# Mutations in a minibinder against archaeal cytidylate kinase

The target is an archaeal cytidylate kinase: MTKSIVISGPPAVGKTTVAKGLAEEFSLQYLSGGDVLKEMAKEQGFDSAGDDWWDTEEGMKFLNQREKNSEFDKKLDEKLTKLFNEGGMVITSYTLPWLIKDGIRIWLEGSHESSTKRMQTRDDMSSEDAYQITKQRFDKNKALYKKLYDFDFGDDKSVFDVIINTDNLTAQQVIDVAKETVRKLL

The starting minibinder is: KFEGFSKKDRKELEKYLKELNLRGASIYYDLRYGDDDFKAILDKVVDKRLETRKKINKILIKNGVPPR

A model of the two together, with the target as the first chain:
């Protein structure tokens, strides 16, 4: 079975773009936390079909229940870990690099300034607002994962096979570095 | 976090963990060097990281902790 690959990094660093590039190059299946959340909602009886489901009243009810229950984050990560260990996947995940025992682990390093620019392109917001949102997301992740799993998100990168600094690189250049890393480690 | 490890093992483990988090462990893609130079740099960086992680894992296993 082909080893799975996990891409982690701060919010808005370009993880999805890199993960999809790797999935295409190596004929692997791409998966995100959002995909798993929809599957978990189906298991609870929600009709979680379609990209717009998150905007529905049903989708928002599910997300509110999730936000109030930290055990739900653990269940999400357990399901992602199971799928990862089956092989053949490229998964974007903040946490899996510290939770798995085998697989290819890539950290995308990026400044909050670079993440701010990426967010502004997608979300049409002011530069100061985008900067505060990316910084707040990163800090919240650090606190949450220290509490849940006792690892130092973003500060402890020792589990990664490679760290790719994405500042001043195009998305394609980052994908190319990731592809060569995977070719070496498969 | 490594309570129960000897002082020697803790010092070595802290040294190796620090080495893996240094800025020089990051890969910068620089088109000025061309594809052959880039691949050589990638090989050296990844090989060094793998070797250092092996050293960390030997210390962890010695002390009854699962490898990373």
């Amino acid at each position: 079975m082909t080893k799975s690959i996990v891409i982690s990094g701060p919010p808005a660093v370009g993880k999805t773009t890199v993960a999809k590039g790797l999935a295409e190059e190596f004929s692997l299946q791409y998966l995100s936390g959002g995909d798993v959340l929809k599957e978990m909602a189906k298991e609870q009886g929600f009709d979680s079909a379609g990209d717009d489901w998150w905007d529905t009243e049903e989708g928002m009810k599910f997300l509110n229940q999730r936000e109030k229950n930290s055990e739900f984050d653990k269940k999400l990560d357990e399901k992602l870990t199971k799928l990862f260990n089956e092989g053949g996947m490229v998964i974007t995940s903040y946490t899996l690099p510290w939770l798995i025992k085998d697989g290819i682990r890539i950290w995308l390093e990026g400044s909050h300034e670079s993440s701010t620019k990426r967010m502004q392109t997608r979300d049409d917001m002011s530069s100061e607002d985008a900067y505060q949102i990316t910084k707040q997301r990163f800090d919240k992740n650090k606190a949450l994962y220290k509490k849940l799993y006792d690892f130092d998100f973003g500060d402890d990168k020792s589990v990664f096979d490679v760290i790719i600094n994405t500042d001043n690189l195009t998305a394609q250049q980052v994908i190319d570095v990731a592809k060569e890393t995977v070719r070496k480690l498969l | 976090k490594f309570e129960g490890f000897s002082k020697k093992d803790r010092k070595e483990l802290e040294k190796y963990l620090k080495e893996l988090n240094l800025r020089g462990a990051s890969i910068y893609y620089d088109l000025r060097y061309g594809d052959d130079d880039f691949k050589a740099i990638l090989d050296k960086v990844v090989d060094k990281r793998l070797e250092t992680r092996k050293k960390i894992n030997k210390i962890l296993i010695k002390n009854g902790v699962p490898p990373r």

All structures here are computed rather than measured, and every verdict on binding is a prediction drawn from scoring a modeled interface.

## Y28D

The binder's loop residue Y28, which rests against target N165, becomes aspartate. Predicted affinity is essentially unchanged, and the starting design remains the incumbent. D28 still meets N165, and binder I27 gains contact with target V177. The aromatic ring appears dispensable.

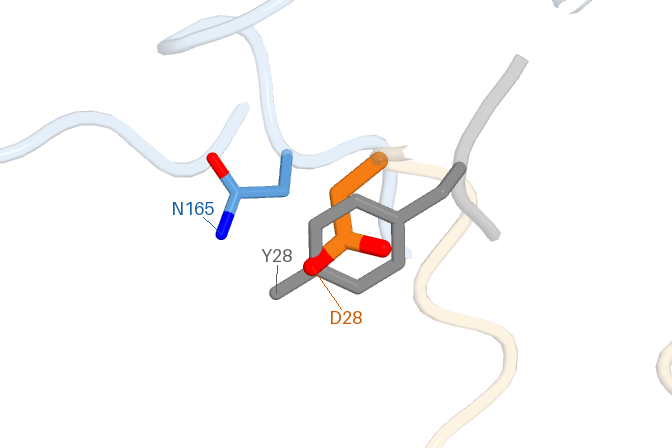
Y28D beside target N165, with the old side chain in gray, the new one in orange and the target in blue. Throughout, dashed lines are the polar contacts of just the one model drawn; the text goes by what most predictions agree on, which may be fewer bonds.

## V46K

Lysine replaces V46, which lies in the binder's second helix against target K184. The mutation is predicted to diminish binding sharply and is dropped. The design cannot be placed reliably on the target, plausibly because a long, positive side chain fits poorly beside another lysine.

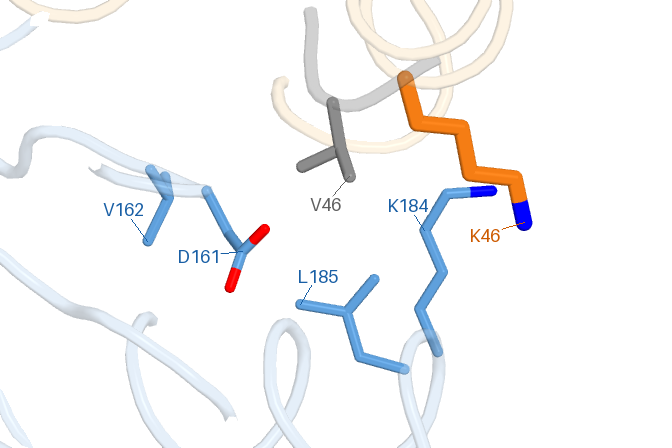
V46K laid onto the earlier design's pose, with target D161, V162, K184 and L185.

## D30P

D30, a binder loop residue with no stable target contact, becomes proline. This design outperforms the incumbent in silico and replaces it. P30 has no consistent partner either, but binder I27 now touches target V177, and binder R53 gains a hydrogen bond to the backbone of target F160. Proline may stiffen the loop in a useful shape, and losing a negative charge may also suit this acid-rich site.

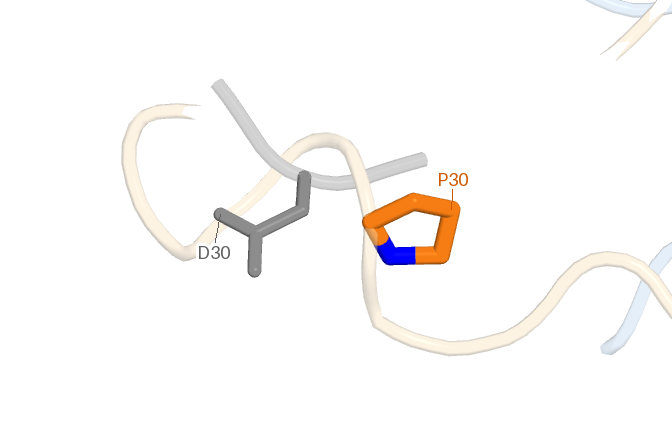
D30P, with no target residue near enough to draw.

## R49Y

In the second helix, binder R49 hydrogen-bonds to the backbone of target K157 and F160 and leans on I163. With tyrosine in its place, the design is far inferior by the score, and arginine stays. No dependable pose emerges. Tyrosine probably cannot imitate the way arginine's guanidinium group donates hydrogen bonds to separate backbone carbonyls.

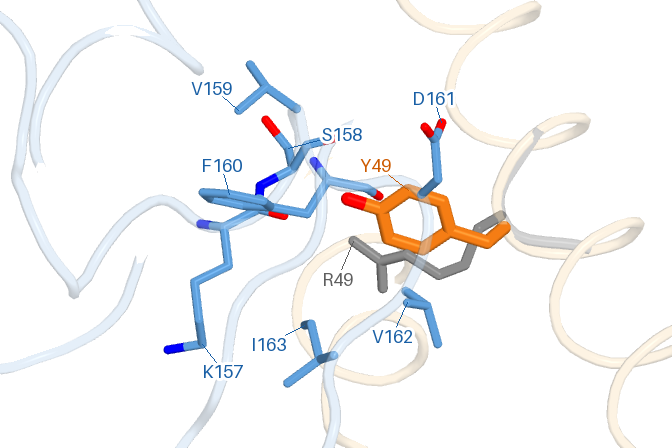
R49Y laid onto the earlier design's pose, with target K157 through I163.

## R53L

Leucine replaces binder R53, one helical turn further along. The arginine forms a salt bridge with target D161, hydrogen-bonds to the backbone of V159 and F160, and lies against V159, with the target's positive R105 nearby. Predicted affinity is much lower, so the incumbent stands. The design's placement is uncertain, likely because leucine offers hydrophobic surface but none of the polar interactions.

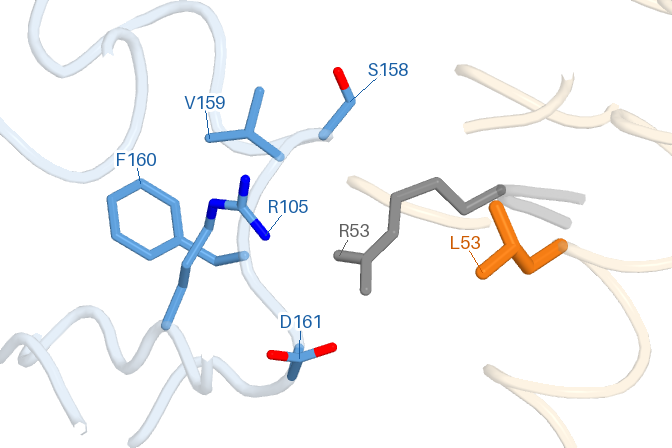
R53L with target R105 and S158 through D161.

## R68E

The binder's terminal R68 pairs with the charge of target D156, hydrogen-bonds to S158 and touches V159. Glutamate here is predicted to be harmful and is not kept. E68 retains only the V159 contact, and binder R53 loses its bond to target F160. The likely cause is charge reversal, which turns attraction to D156 into repulsion.

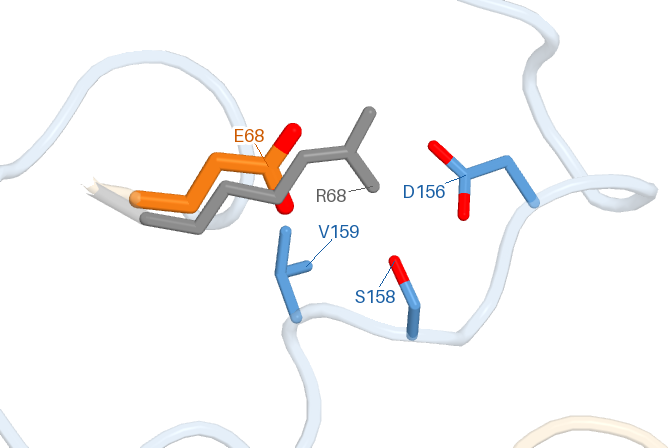
R68E with target D156, S158 and V159.

## Y28F

Phenylalanine removes the hydroxyl from binder Y28, the loop residue beside target N165. The mutation is predicted to be harmless but no help, leaving the incumbent in place. F28 keeps the N165 contact. Binder L31 gains contact with target V177 and E180, while binder F38 and D43 lose packing against target E180 and K184, respectively, and R53 loses its bond to target F160. Together with Y28D, this suggests a tolerant position.

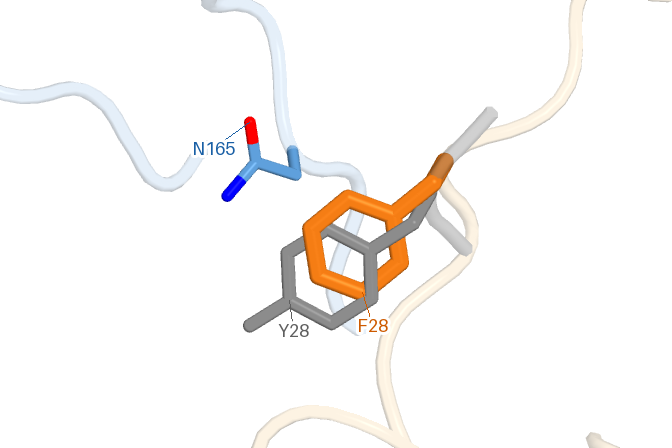
Y28F beside target N165.

## R53Y

Tyrosine replaces binder R53, the helical residue that engages target D161 and the V159 and F160 backbone. The design underperforms badly in silico and is discarded. It has no trustworthy pose. Since neither leucine nor a polar aromatic ring substitutes, the position probably depends on arginine's charge and hydrogen-bonding geometry.

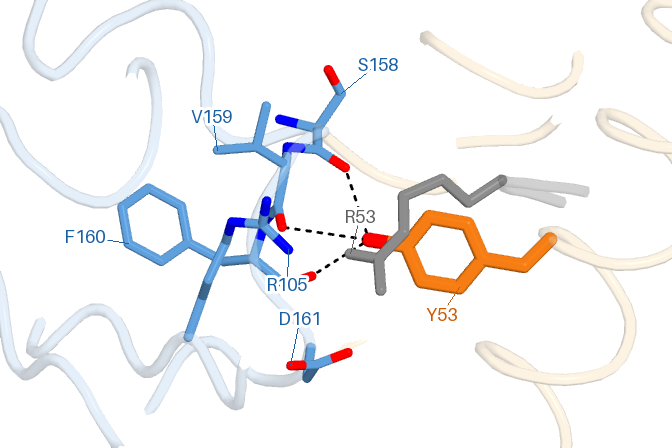
R53Y with target R105 and S158 through D161.

## V46N

Binder V46, which in the incumbent nestles against target V162 and K184, becomes asparagine. Predicted affinity is far lower, and valine is retained. The model again gives no reliable placement. Asparagine is small and neutral, so length and charge cannot explain both this result and V46K. More likely, the site needs a nonpolar side chain against V162 and the aliphatic stem of K184.

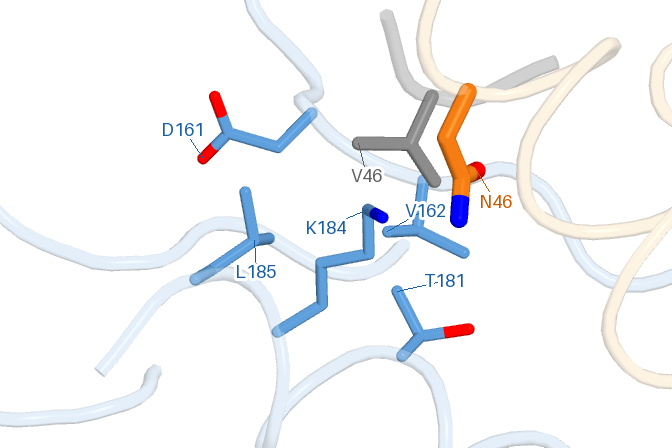
V46N with target D161, V162, T181, K184 and L185.

## N21V

N21, in the binder's first helix, hydrogen-bonds to the backbone of target K157. Changing it to valine is predicted to be very harmful, and the incumbent holds. The bound arrangement becomes uncertain. Valine's side chain cannot form hydrogen bonds, and its branching may also disturb the local backbone.

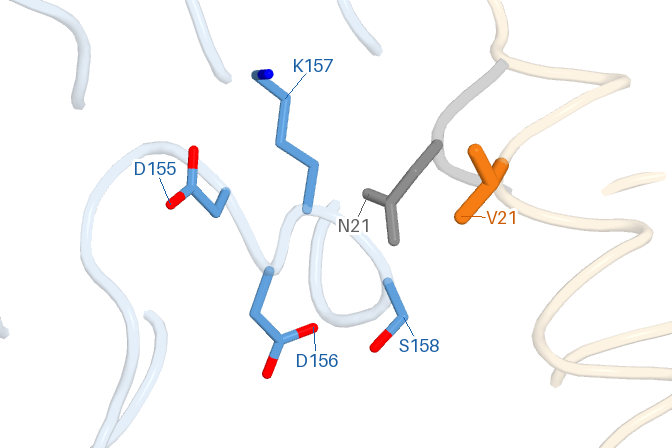
N21V with target D155 through S158.

## L42M

Methionine replaces L42, which sits in the binder's second helix against target E180. The design is inferior by the score and is set aside. M42 reaches target V177 as well as E180, and binder N21 gains a bond to the backbone of target S158. However, binder S26 loses contact with target I163, and binder I27 loses its backbone hydrogen bonds with target I163 and N165. The longer side chain may displace the loop from this target strand, costing more than the added packing returns.

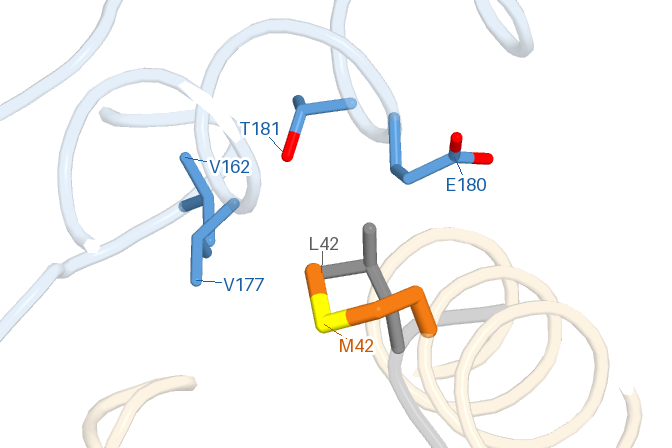
L42M with target V162, V177, E180 and T181.

## L31P

Binder L31, a loop residue without a persistent target partner, becomes proline. The mutation is predicted to boost binding, making D30P/L31P the incumbent. P31 settles against target D176 and V177. Binder N21 gains a hydrogen bond to the backbone of target D155, while binder R53 gives up its bond to target F160. Consecutive prolines may hold the loop in a shape that fits the target helix.

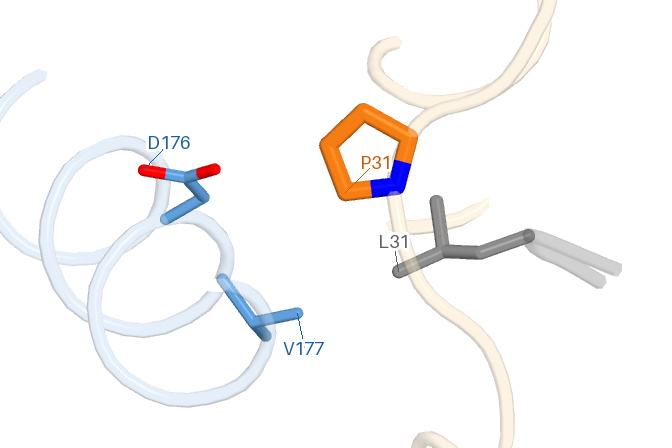
L31P with target D176 and V177, the old binder laid onto the new pose.

## R23G

Glycine replaces R23, a binder loop residue that makes no lasting contact with the target. Predicted affinity is lower, so arginine remains. G23 also lacks a partner. Binder N21 shifts its backbone bond from target D155 to S158, binder P31 leaves target D176, and binder V46 gains contact with target L185. Glycine may loosen the loop, or the lost charge may weaken long-range attraction.

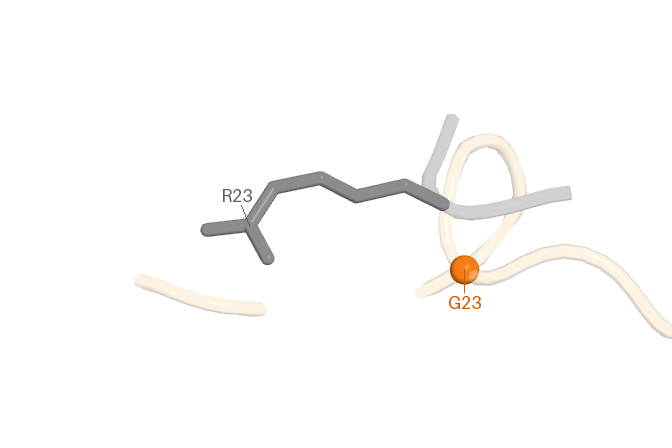
R23G, with no target residue within drawing range.

## P30T

In the incumbent, the binder's loop residue P30 lies against target L169 and Q173. With threonine there, the design underperforms in silico and is not adopted. T30 holds neither contact, and binder N21 loses its bond to target D155, although binder I27 picks up target V162. Proline is thus favored over both aspartate and a neutral residue, which points to its ring and rigidity rather than charge removal alone.

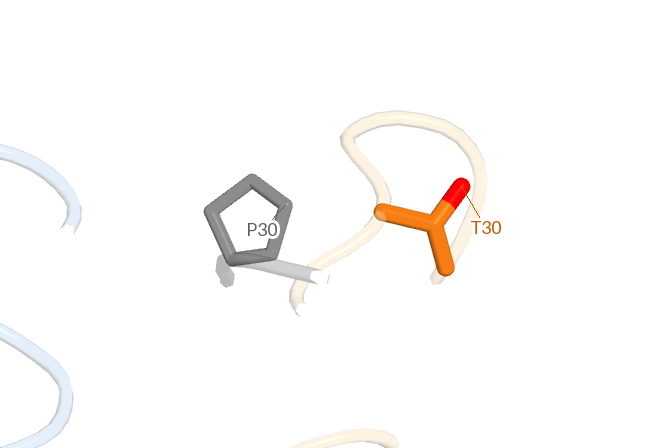
P30T, the old binder laid onto the new pose, with no target residue close enough to show.

## V45A

V45, in the binder's second helix, has no regular target contact and is shortened to alanine. The mutation is predicted to diminish binding greatly and is rejected. A45 likewise has no steady partner. Binder P30 and P31 lose target Q173 and D176, respectively, binder N21 trades target D155 for S158, and binder K39 meets target E180. These shifts do not readily explain so large a drop; valine may support the binder's own fold.

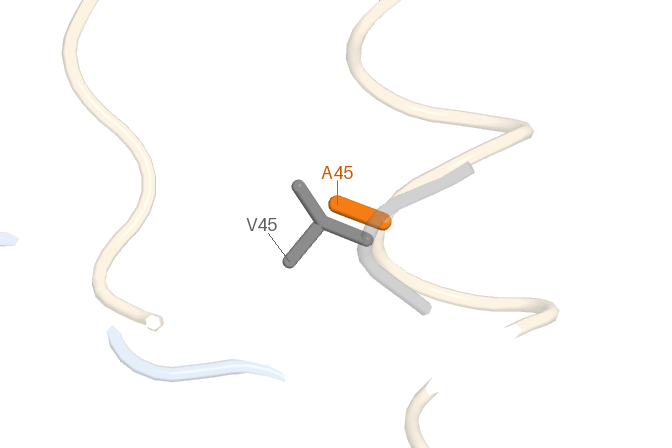
V45A, with no target residue near enough to appear.

## D30P/L31P and the target's preferences

The best design carries D30P/L31P and is far superior to the start by the score, with a confidently modeled interface: KFEGFSKKDRKELEKYLKELNLRGASIYYPPRYGDDDFKAILDKVVDKRLETRKKINKILIKNGVPPR

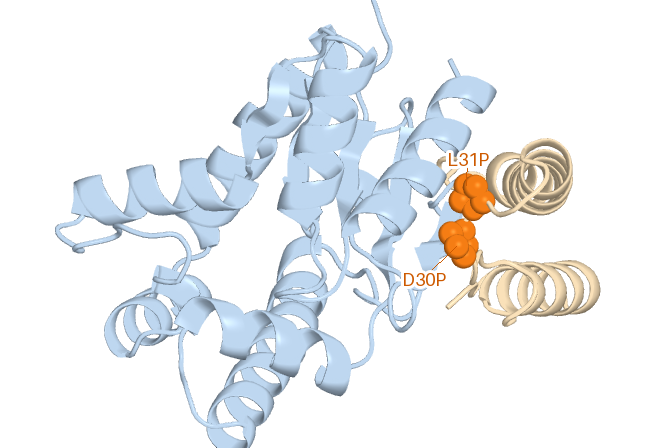
The final complex, with the target in pale blue, the binder in pale orange and the D30P/L31P side chains as orange spheres.

The predictions favor a binder that meets the target's acidic loop, D155 to D161, with hydrogen-bond donors and positive charge: arginine at binder positions 49, 53 and 68, and asparagine at 21. Along the binder's second helix, they favor compact, nonpolar valine at 46 and leucine over methionine at 42. Binder F38 also rests on target V177 and E180, and binder D43 and D47 form salt bridges with target K184, though no mutation tests these residues.

In the binder's loop, the predictions favor prolines at 30 and 31 and an I27 backbone paired with target I163 and N165, while position 28 accepts tyrosine, phenylalanine or aspartate. They disfavor polar residues at 46, nonpolar or aromatic replacements for the key donors, and negative charge beside target D156. They also favor keeping binder R23 and V45, where smaller side chains lower predicted affinity even though neither residue steadily touches the target.